# A helical minibinder for a Leptospira methyltransferase-like protein

On the ribosomal protein L11 methyltransferase-like protein of Leptospira interrogans, a helix and neighboring strands present a patch of leucines and valines. Polar and charged residues border it, and an adjoining loop adds aromatic side chains, an aspartate and accessible backbone groups. A 71-residue minibinder covers this surface with its first and third helices.

Target sequence: MEKIFELVPNNQNRILELYCGSGLIAIALKSKTTSWLGYEISSDCVQQAKRNVLLNGISSCDFKTLNLETDWIDSEEVLNSSFWIMNPPRAGLSKKVLQTLIKTSPNGFLYSSCNHTTLVRDLSLFLNKDYKLSNVTLVDFFPRTKHFEVIVKVEKKD

Starting binder sequence: SIEETFMKIQAFVGGFRTEENLQIIARELKGLSKEVIKFLLQLVLMMRQKYGDTPAFDEMIKVLREAVANA

The predicted pose of the binder on its target:
């Protein structure tokens, strides 16, 4: 958690979090932004996220149930976001999400993944164009296994 | 595809360590941007950190560093 806090820039207008779960990242990082928008497929997790921010006295957080594999996320509120945070499943990001990320063209994003092949696939679209690699971090949640999480920060080139 | 290149890198450091495979990877890296090659290098460095140092990792890291320098 502390590493993610260091990587996310201050003074953002809107942070978009995909696969937001129960909203714990929003609670930890709301101070970085004016508003927070989170998408999650589990309606139970969305309801918990809403309760969690309320219990912590945090405002300007909106959480929505959405299937990121099948649905467009290209609303005005998404397209106006300045920084994205994503932890997709093993399949990586859908084509619709990737197209919206390209269209939104945020100042940067974090991509966290345990499937490094889909991570390479998705990130290469951005590293070949307007973004540079800013940070790569290994997170070893399960030291006795072959698995590890990689957190990548990319930023728009100047 | 970049996916296929990365899978070859994973196979090489995972035990399919031949000079022929290394040269195939080196050629494929020439078609990639500097930023993509830097990312592949970082991933291999993390795999080494997780799984331990081997001659296969040393060889792959050398190829990746040279590719970054030449990109």
């Amino acid at each position: 958690m502390e590493k993610i806090f260091e990587l996310v820039p201050n003074n953002q207008n809107r942070i978009l979090e995909l696969y937001c779960g129960s909203g714990l990242i929003a609670i930890a990082l709301k101070s970085k932004t004016t508003s927070w928008l989170g998408y999650e497929i589990s309606s139970d997790c969305v309801q918990q996220a809403k309760r969690n921010v309320l219990l912590n006295g945090i405002s300007s957080c909106d959480f929505k149930t959405l299937n990121l594999e099948t649905d467009w996320i290209d609303s005005e509120e998404v397209l106006n976001s300045s920084f994205w945070i994503m932890n997709p499943p093993r399949a990586g990001l859908s084509k619709k999400v990737l197209q919206t990320l390209i269209k939104t063209s945020p100042n940067g994003f974090l991509y966290s993944s345990c499937n490094h092949t889909t991570l390479v696939r998705d990130l290469s679209l951005f590293l070949n164009k307007d973004y540079k690699l800013s940070n790569v971090t290994l997170v070893d949640f399960f030291p006795r296994t072959k698995h590890f999480e990689v957190i990548v920060k990319v930023e728009k080139k100047d | 595809s970049i996916e296929e290149t990365f899978m070859k890198i994973q196979a090489f450091v995972g035990g399919f360590r031949t000079e022929e495979n290394l040269q195939i990877i080196a050629r494929e890296l020439k078609g990639l941007s500097k930023e993509v090659i830097k990312f592949l290098l970082q991933l291999v460095l993390m795999m080494r950190q997780k799984y331990g140092d081997t001659p296969a990792f040393d060889e792959m890291i050398k190829v990746l560093r040279e590719a970054v320098a030449n990109a």

All structures and binding effects described here, however reasonable they look, are computed and have not been measured. Each round mutates the current lead, meaning the best design so far. Mutations are always in the binder, and every residue numbered above 71 belongs to the target.

## The first helix and the loop beyond it

Round 1 makes Phe6Leu in the first helix, where the phenylalanine rests against target His116, Thr117 and Val120. Predicted binding is weaker, so the starting design remains the lead. Leucine reaches the same residues, and binder Lys50 gains a hydrogen bond to the Phe142 backbone. These contacts do not explain the loss, though a broad ring may cover this spot better.

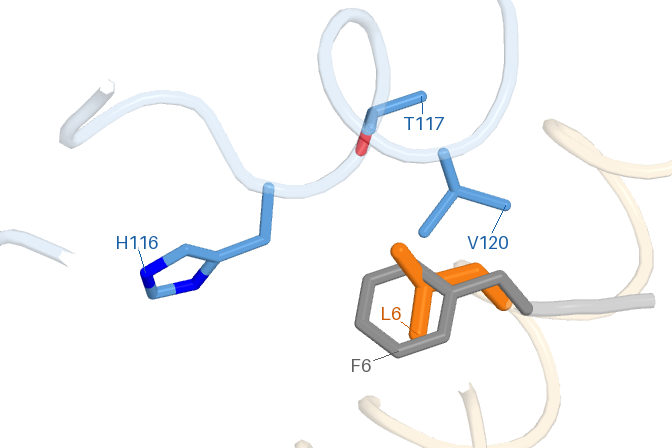
Phe6Leu beside target His116, Thr117 and Val120, with the old side chain in gray, the new one in orange and target residues in blue. Throughout, dashed lines are the polar contacts of just the one model drawn; the text counts only contacts that most of the models share.

Round 2 tests Phe16Glu, at a loop position with no lasting contact with the target. The mutation is expected to help, and this variant becomes the current lead. Glutamate makes no steady contact either, so any benefit is presumably indirect. A charged side chain may suit the loop better than a greasy ring.

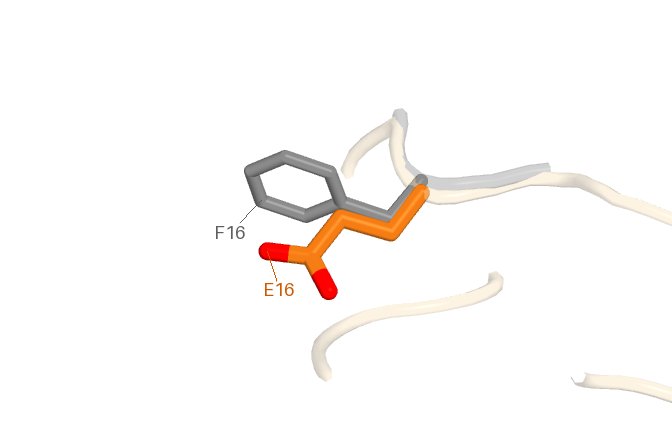
Phe16Glu in a binder loop, with no target residue near enough to draw.

## Around the rim of the hydrophobic patch

Glu35, in the binder's third helix, lies against target Leu127 and Lys132 and hydrogen-bonds to the backbone of Leu133. Round 3 shortens it with Glu35Asp. Predicted binding is much weaker, and glutamate stays. Aspartate only grazes Leu127, Lys132 and Lys157, the hydrogen bond disappears, and binder Val36 loses touch with Ser124. Since the charge is unchanged, the likely problem is reach.

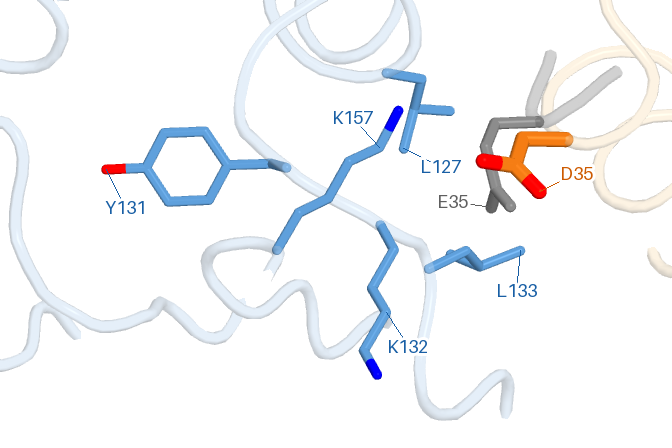
Glu35Asp with target Leu127, Lys132, Leu133 and Lys157.

Round 4 reverses a charge with Glu3Lys, where the glutamate lies against target Thr117 and Arg121. This is expected to hurt and is not kept. Lysine meets the same residues, while binder Val36 again leaves Ser124. Placing a positive charge beside Arg121 is a plausible cost.

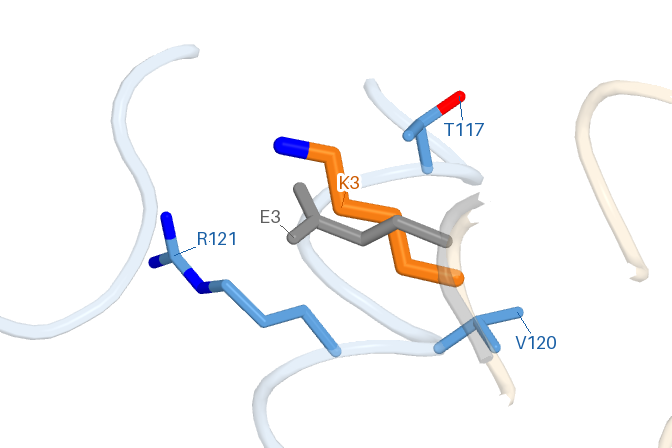
Glu3Lys with target Thr117, Val120 and Arg121.

Round 5 combines Lys38Met and Met47Leu in the third helix. Lys38 only brushes target Leu133, whereas Met47 sits against Phe148. The pair is expected to hurt considerably, and the lead stands. Met38 finds no steady partner and Leu47 still meets Phe148, but binder Glu35 loses its hydrogen bond and Tyr51 loses contact with Phe148. The mutations may disturb their neighbors, though this round alone cannot divide the blame.

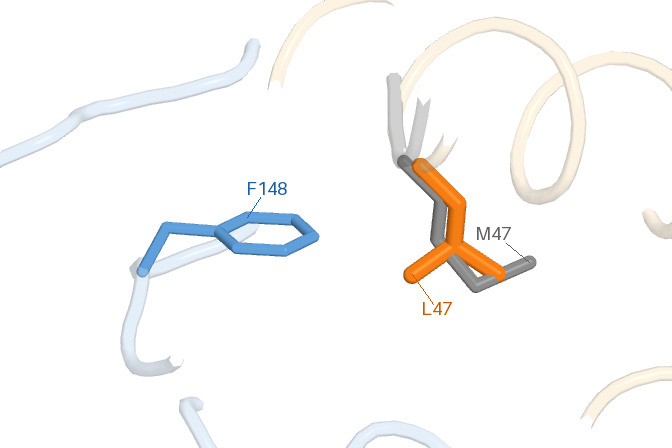
Met47Leu beside target Phe148.

In round 6, Glu35Ile replaces the glutamate that touches target Leu127 and Lys132 and bonds to Leu133. Predicted binding weakens, so the mutation is dropped. Isoleucine keeps only Leu127. Binder Ser33 and Val36 lose their holds on Asn128 and Ser124, although Lys50 gains a bond to the Phe142 backbone. Hydrophobic packing may partly offset the missing hydrogen bond, which would explain why isoleucine costs less than aspartate.

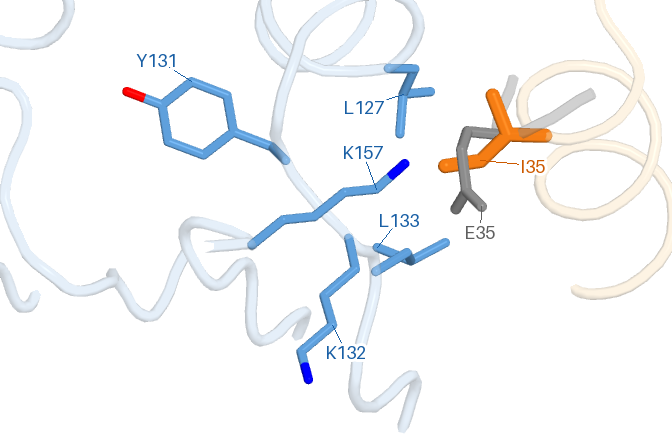
Glu35Ile among target Leu127, Tyr131, Lys132 and Leu133.

Round 7 pairs Val36Ser with Gln49Leu. Val36 rests on target Ser124, and Gln49 lies just within reach of Leu138. Together they are expected to hurt, and neither is carried forward. Ser36 merely skims Leu127, while Leu49 remains as marginal as the glutamine was. Lost valine packing is the more visible explanation, but the two mutations are not tested apart.

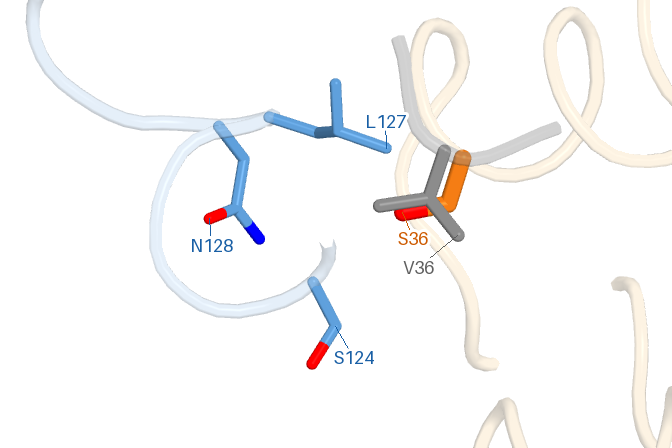
Val36Ser near target Ser124, Leu127 and Asn128.

## The target's strands and adjoining loop

Round 8 introduces Gln42Tyr and Lys50Arg. Gln42 touches target Val136. Lys50 lies against Asp140, Lys146 and Phe148, forming a salt bridge with Asp140 and hydrogen bonds to the backbone of Pro143 and Thr145. Predicted binding is essentially unchanged, so the current lead stays. Tyr42 adds contact with Leu133. Arg50 keeps the salt bridge and backbone bonds, adds a bond to Phe142, and trades packing against Lys146 for Pro143. Either positive side chain appears able to serve this loop.

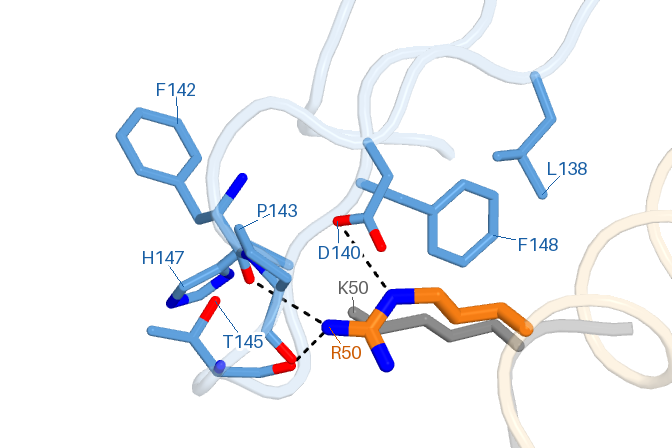
Lys50Arg with target Asp140, Phe142, Pro143, Thr145 and Phe148.

Round 9 tests Met47Leu alone, at the methionine that meets target Phe148. Predicted binding is weaker, and methionine is retained. Leucine keeps that contact, but binder Tyr51 again loses Phe148, suggesting that a branched side chain fits less easily beside these rings. The loss is milder than in round 5, so Lys38Met probably added to the damage there.

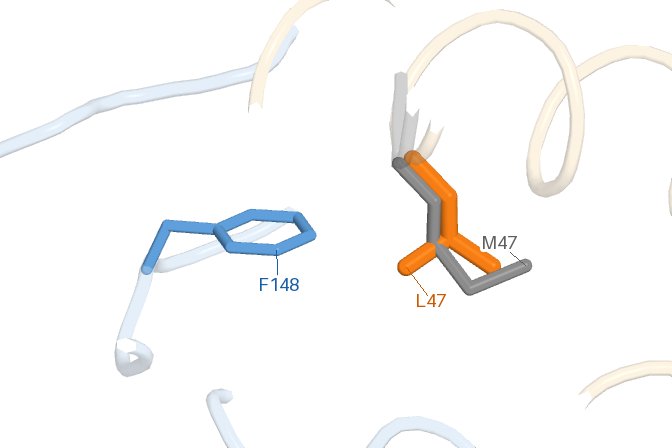
Met47Leu as a single mutation, next to target Phe148.

Round 10 makes Phe6Asp and Met46Gln. Phe6 covers target His116, Thr117 and Val120, while Met46 nestles among Val136, Thr137, Leu138, Phe148 and Val150. The combination is expected to hurt greatly and is set aside. The variant cannot be placed reliably on the target, so its contacts are unknown. Putting polar groups into two largely nonpolar contacts is a likely cause.

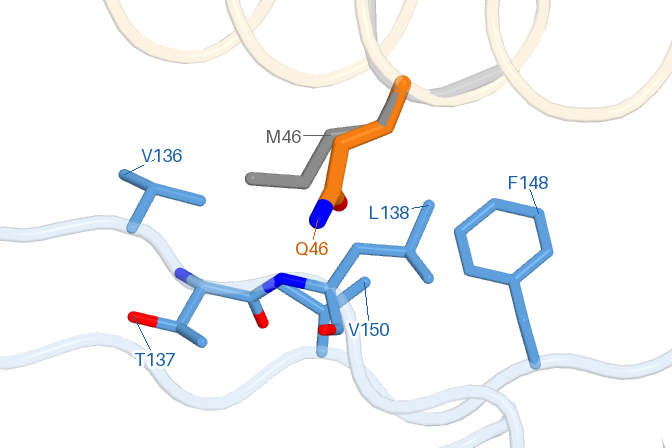
Met46Gln overlaid on the current lead's pose, with target Val136, Thr137, Leu138, Phe148 and Val150.

Round 11 trims two side chains through Glu3Ala and Met46Ala. The glutamate touches target Thr117 and Arg121, and the methionine occupies the pocket around Leu138. Predicted binding stays about the same, and the lead is not replaced. Ala3 retains only Arg121, and Ala46 only Leu138. The pocket may tolerate being underfilled, or a gain from one mutation may conceal a loss from the other.

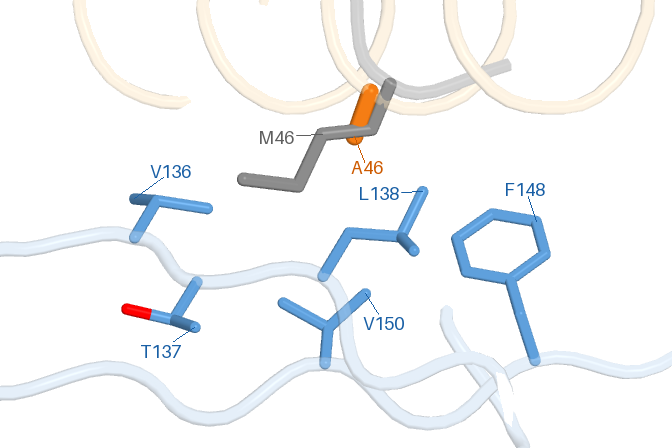
Met46Ala with target Val136, Thr137, Leu138, Phe148 and Val150.

Round 12 isolates Met46Gln, changing the methionine that spans the pocket from target Val136 to Phe148. Predicted binding is far weaker, and Met46 stays. Like alanine, glutamine keeps only Leu138, so lost packing alone is an unconvincing explanation. More probably, its amide gives up water without finding hydrogen-bond partners among these hydrophobic residues.

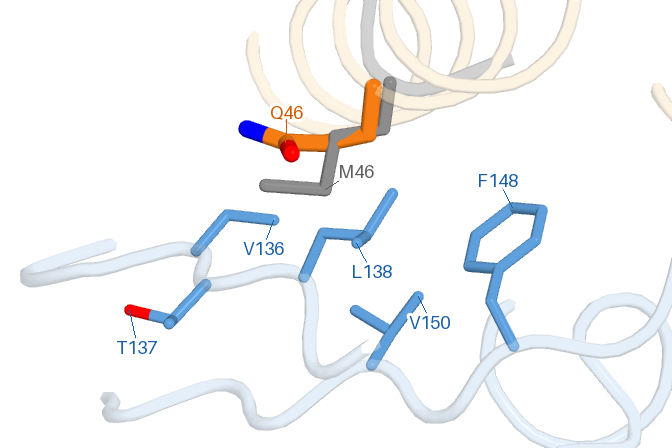
Met46Gln among target Val136, Thr137, Leu138, Phe148 and Val150.

## Where the target's helix meets its strands

Round 13 tries Glu35Arg, at the glutamate that lies against target Leu127 and Lys132 and bonds to the Leu133 backbone. The mutation is expected to hurt badly and is rejected. No dependable bound arrangement emerges. Arginine may be repelled by Lys132 and Lys157, and its side chain cannot accept a hydrogen bond. Taken together, the variants at this position suggest that both length and an acceptor group matter.

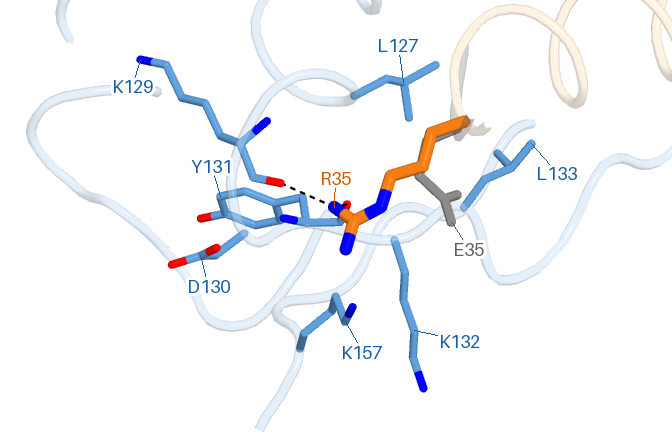
Glu35Arg with nearby target residues, including Leu127, Lys132, Leu133 and Lys157.

In round 14, Gln42Phe replaces the glutamine resting on target Val136. Predicted binding is weaker, leaving the lead as it is. Phenylalanine touches both Leu133 and Val136, just as tyrosine did in round 8, so the contacts do not account for the result. A polar tip may be preferable here, or Lys50Arg may have offset a cost of the tyrosine.

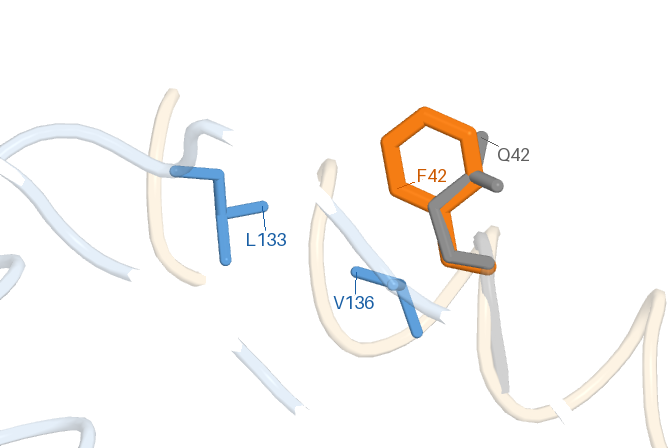
Gln42Phe beside target Leu133 and Val136.

Round 15 joins Phe39Val with Leu40Met. Phe39 sits amid target Leu119, Val120, Leu123, Leu127, Leu133, Val136 and Val152, and Leu40 touches Val120. This variant has much weaker predicted binding and is discarded. Val39 reaches only Leu123, Leu127 and Leu133, while Met40 keeps Val120. Elsewhere in the binder, Glu3 gains a salt bridge to Arg121 and Leu43 meets His116, but Tyr51 loses Phe148. Valine, short and poorly suited to helices, may underfill the patch, although Met40 could share the responsibility.

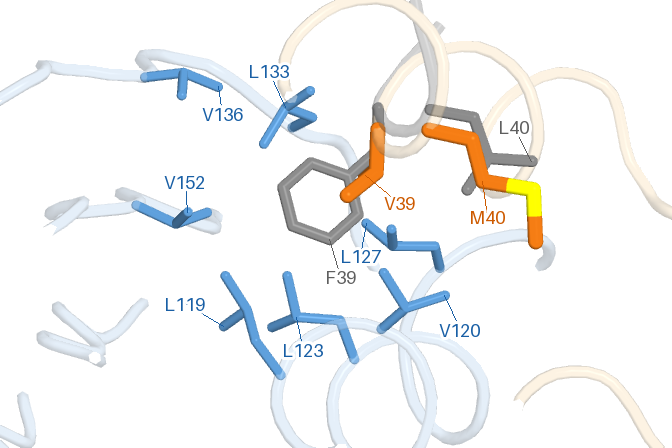
Phe39Val and Leu40Met with target residues including Leu119, Val120, Leu123, Leu127 and Leu133.

## The flanks and center of the interface

Round 16 makes Ile2Ala and Tyr51Arg. In the current lead, Ile2 touches target Val120 and Ser124, while Tyr51 lies against Lys146 and Phe148 and hydrogen-bonds to the Lys146 backbone. Predicted binding is stronger, and both mutations enter the lead. Ala2 scarcely reaches its neighbors, Arg51 keeps only the packing against Lys146, and binder Lys50 gains a bond to the Phe142 backbone. That bond also appeared in less favorable variants, so the contacts offer no clear explanation, and neither mutation can take the credit alone.

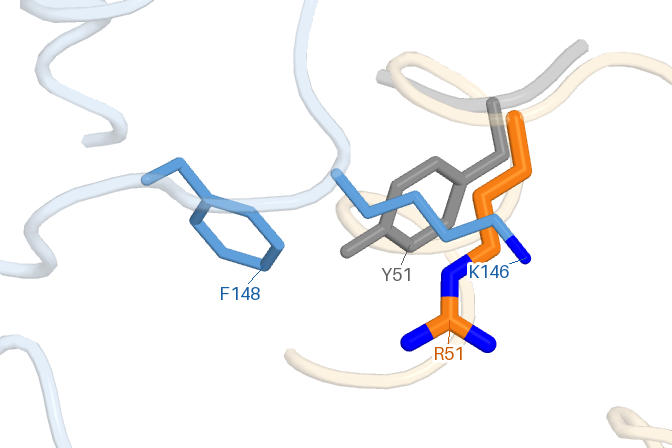
Tyr51Arg beside target Lys146 and Phe148.

Round 17 applies Phe39Leu to the ring lodged among the leucines and valines of the target's helix and strands. The mutation is expected to help and is carried forward. Leucine keeps Leu119, Val120, Leu123, Leu127 and Leu133 while giving up Val136 and Val152. It reaches farther than valine and favors a helix, and it may settle into the patch more comfortably than the bulkier ring.

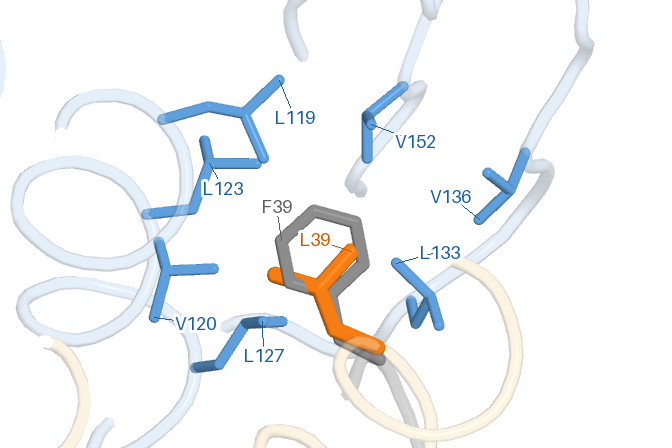
Phe39Leu among target Leu119, Val120, Leu123, Leu127, Leu133, Val136 and Val152.

Round 18 tests Ser33Asp, at a loop serine that hydrogen-bonds to target Asn128. Predicted binding holds about level, and the lead keeps its serine. Aspartate touches Asn128 without the hydrogen bond, which suggests that this peripheral bond contributes little.

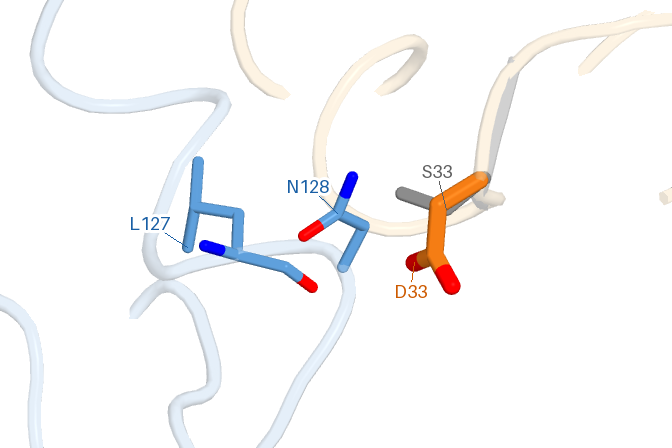
Ser33Asp near target Leu127 and Asn128.

Round 19 combines Phe6Asp and Met46Glu. Phe6 covers target His116, Thr117 and Val120, and Met46 now contacts Val136, Thr137, Leu138 and Phe148. Predicted binding is far weaker, and neither mutation is kept. The binder adopts a different pose, with Asp6 hydrogen-bonded to target Gln99 and Glu46 only skirting Val136 and Leu138. The cost of burying two carboxylates probably disfavors the original arrangement.

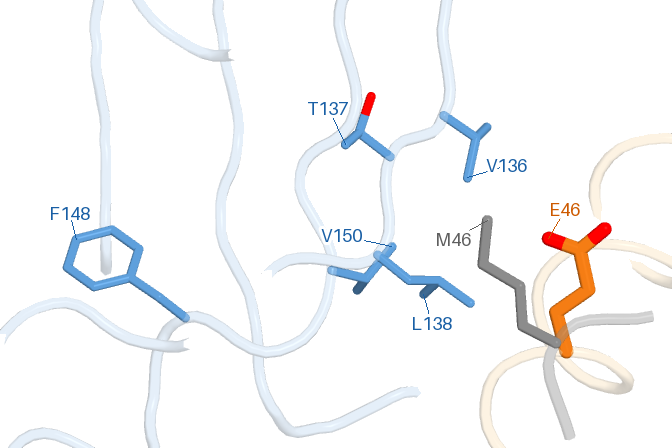
Met46Glu with target Val136, Thr137, Leu138, Phe148 and Val150.

## The interface as a whole

The best design of the series is the lead from round 17, which carries Ile2Ala, Phe16Glu, Phe39Leu and Tyr51Arg. Its predicted binding is much stronger than that of the starting design, and its interface is modelled with confidence. In that model, binder Met7 also touches target Thr117, and Gln10 hydrogen-bonds to the same residue.

Final binder sequence: SAEETFMKIQAFVGGERTEENLQIIARELKGLSKEVIKLLLQLVLMMRQKRGDTPAFDEMIKVLREAVANA

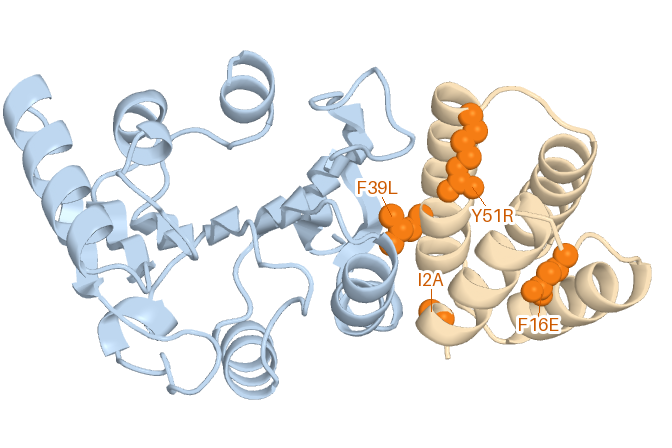
The final complex, with the target in pale blue, the binder in pale orange and the side chains that differ from the start as orange spheres.

The predictions favor a binder that presents a well-fitted hydrophobic face to this target. Binder position 39 does best with leucine against the patch around target Leu123, position 6 prefers phenylalanine to leucine, and position 47 prefers methionine to leucine beside Phe148. Position 46 calls for a nonpolar side chain: methionine fits, and alanine is tolerated at least alongside Glu3Ala. Val36, Leu40 and Leu43 complete the face.

Around that face, the predictions favor glutamate at position 35 to reach the Leu133 backbone, and lysine or perhaps arginine at 50 to engage Asp140 and its loop. They also favor glutamate at 16, away from the target, and alanine at 2 paired with arginine at 51. They argue against glutamine at 46, acidic residues at 6 and 46 together, valine at 39 combined with methionine at 40, phenylalanine at 42, lysine at 3 beside target Arg121, and a shorter, nonpolar or positive replacement for Glu35.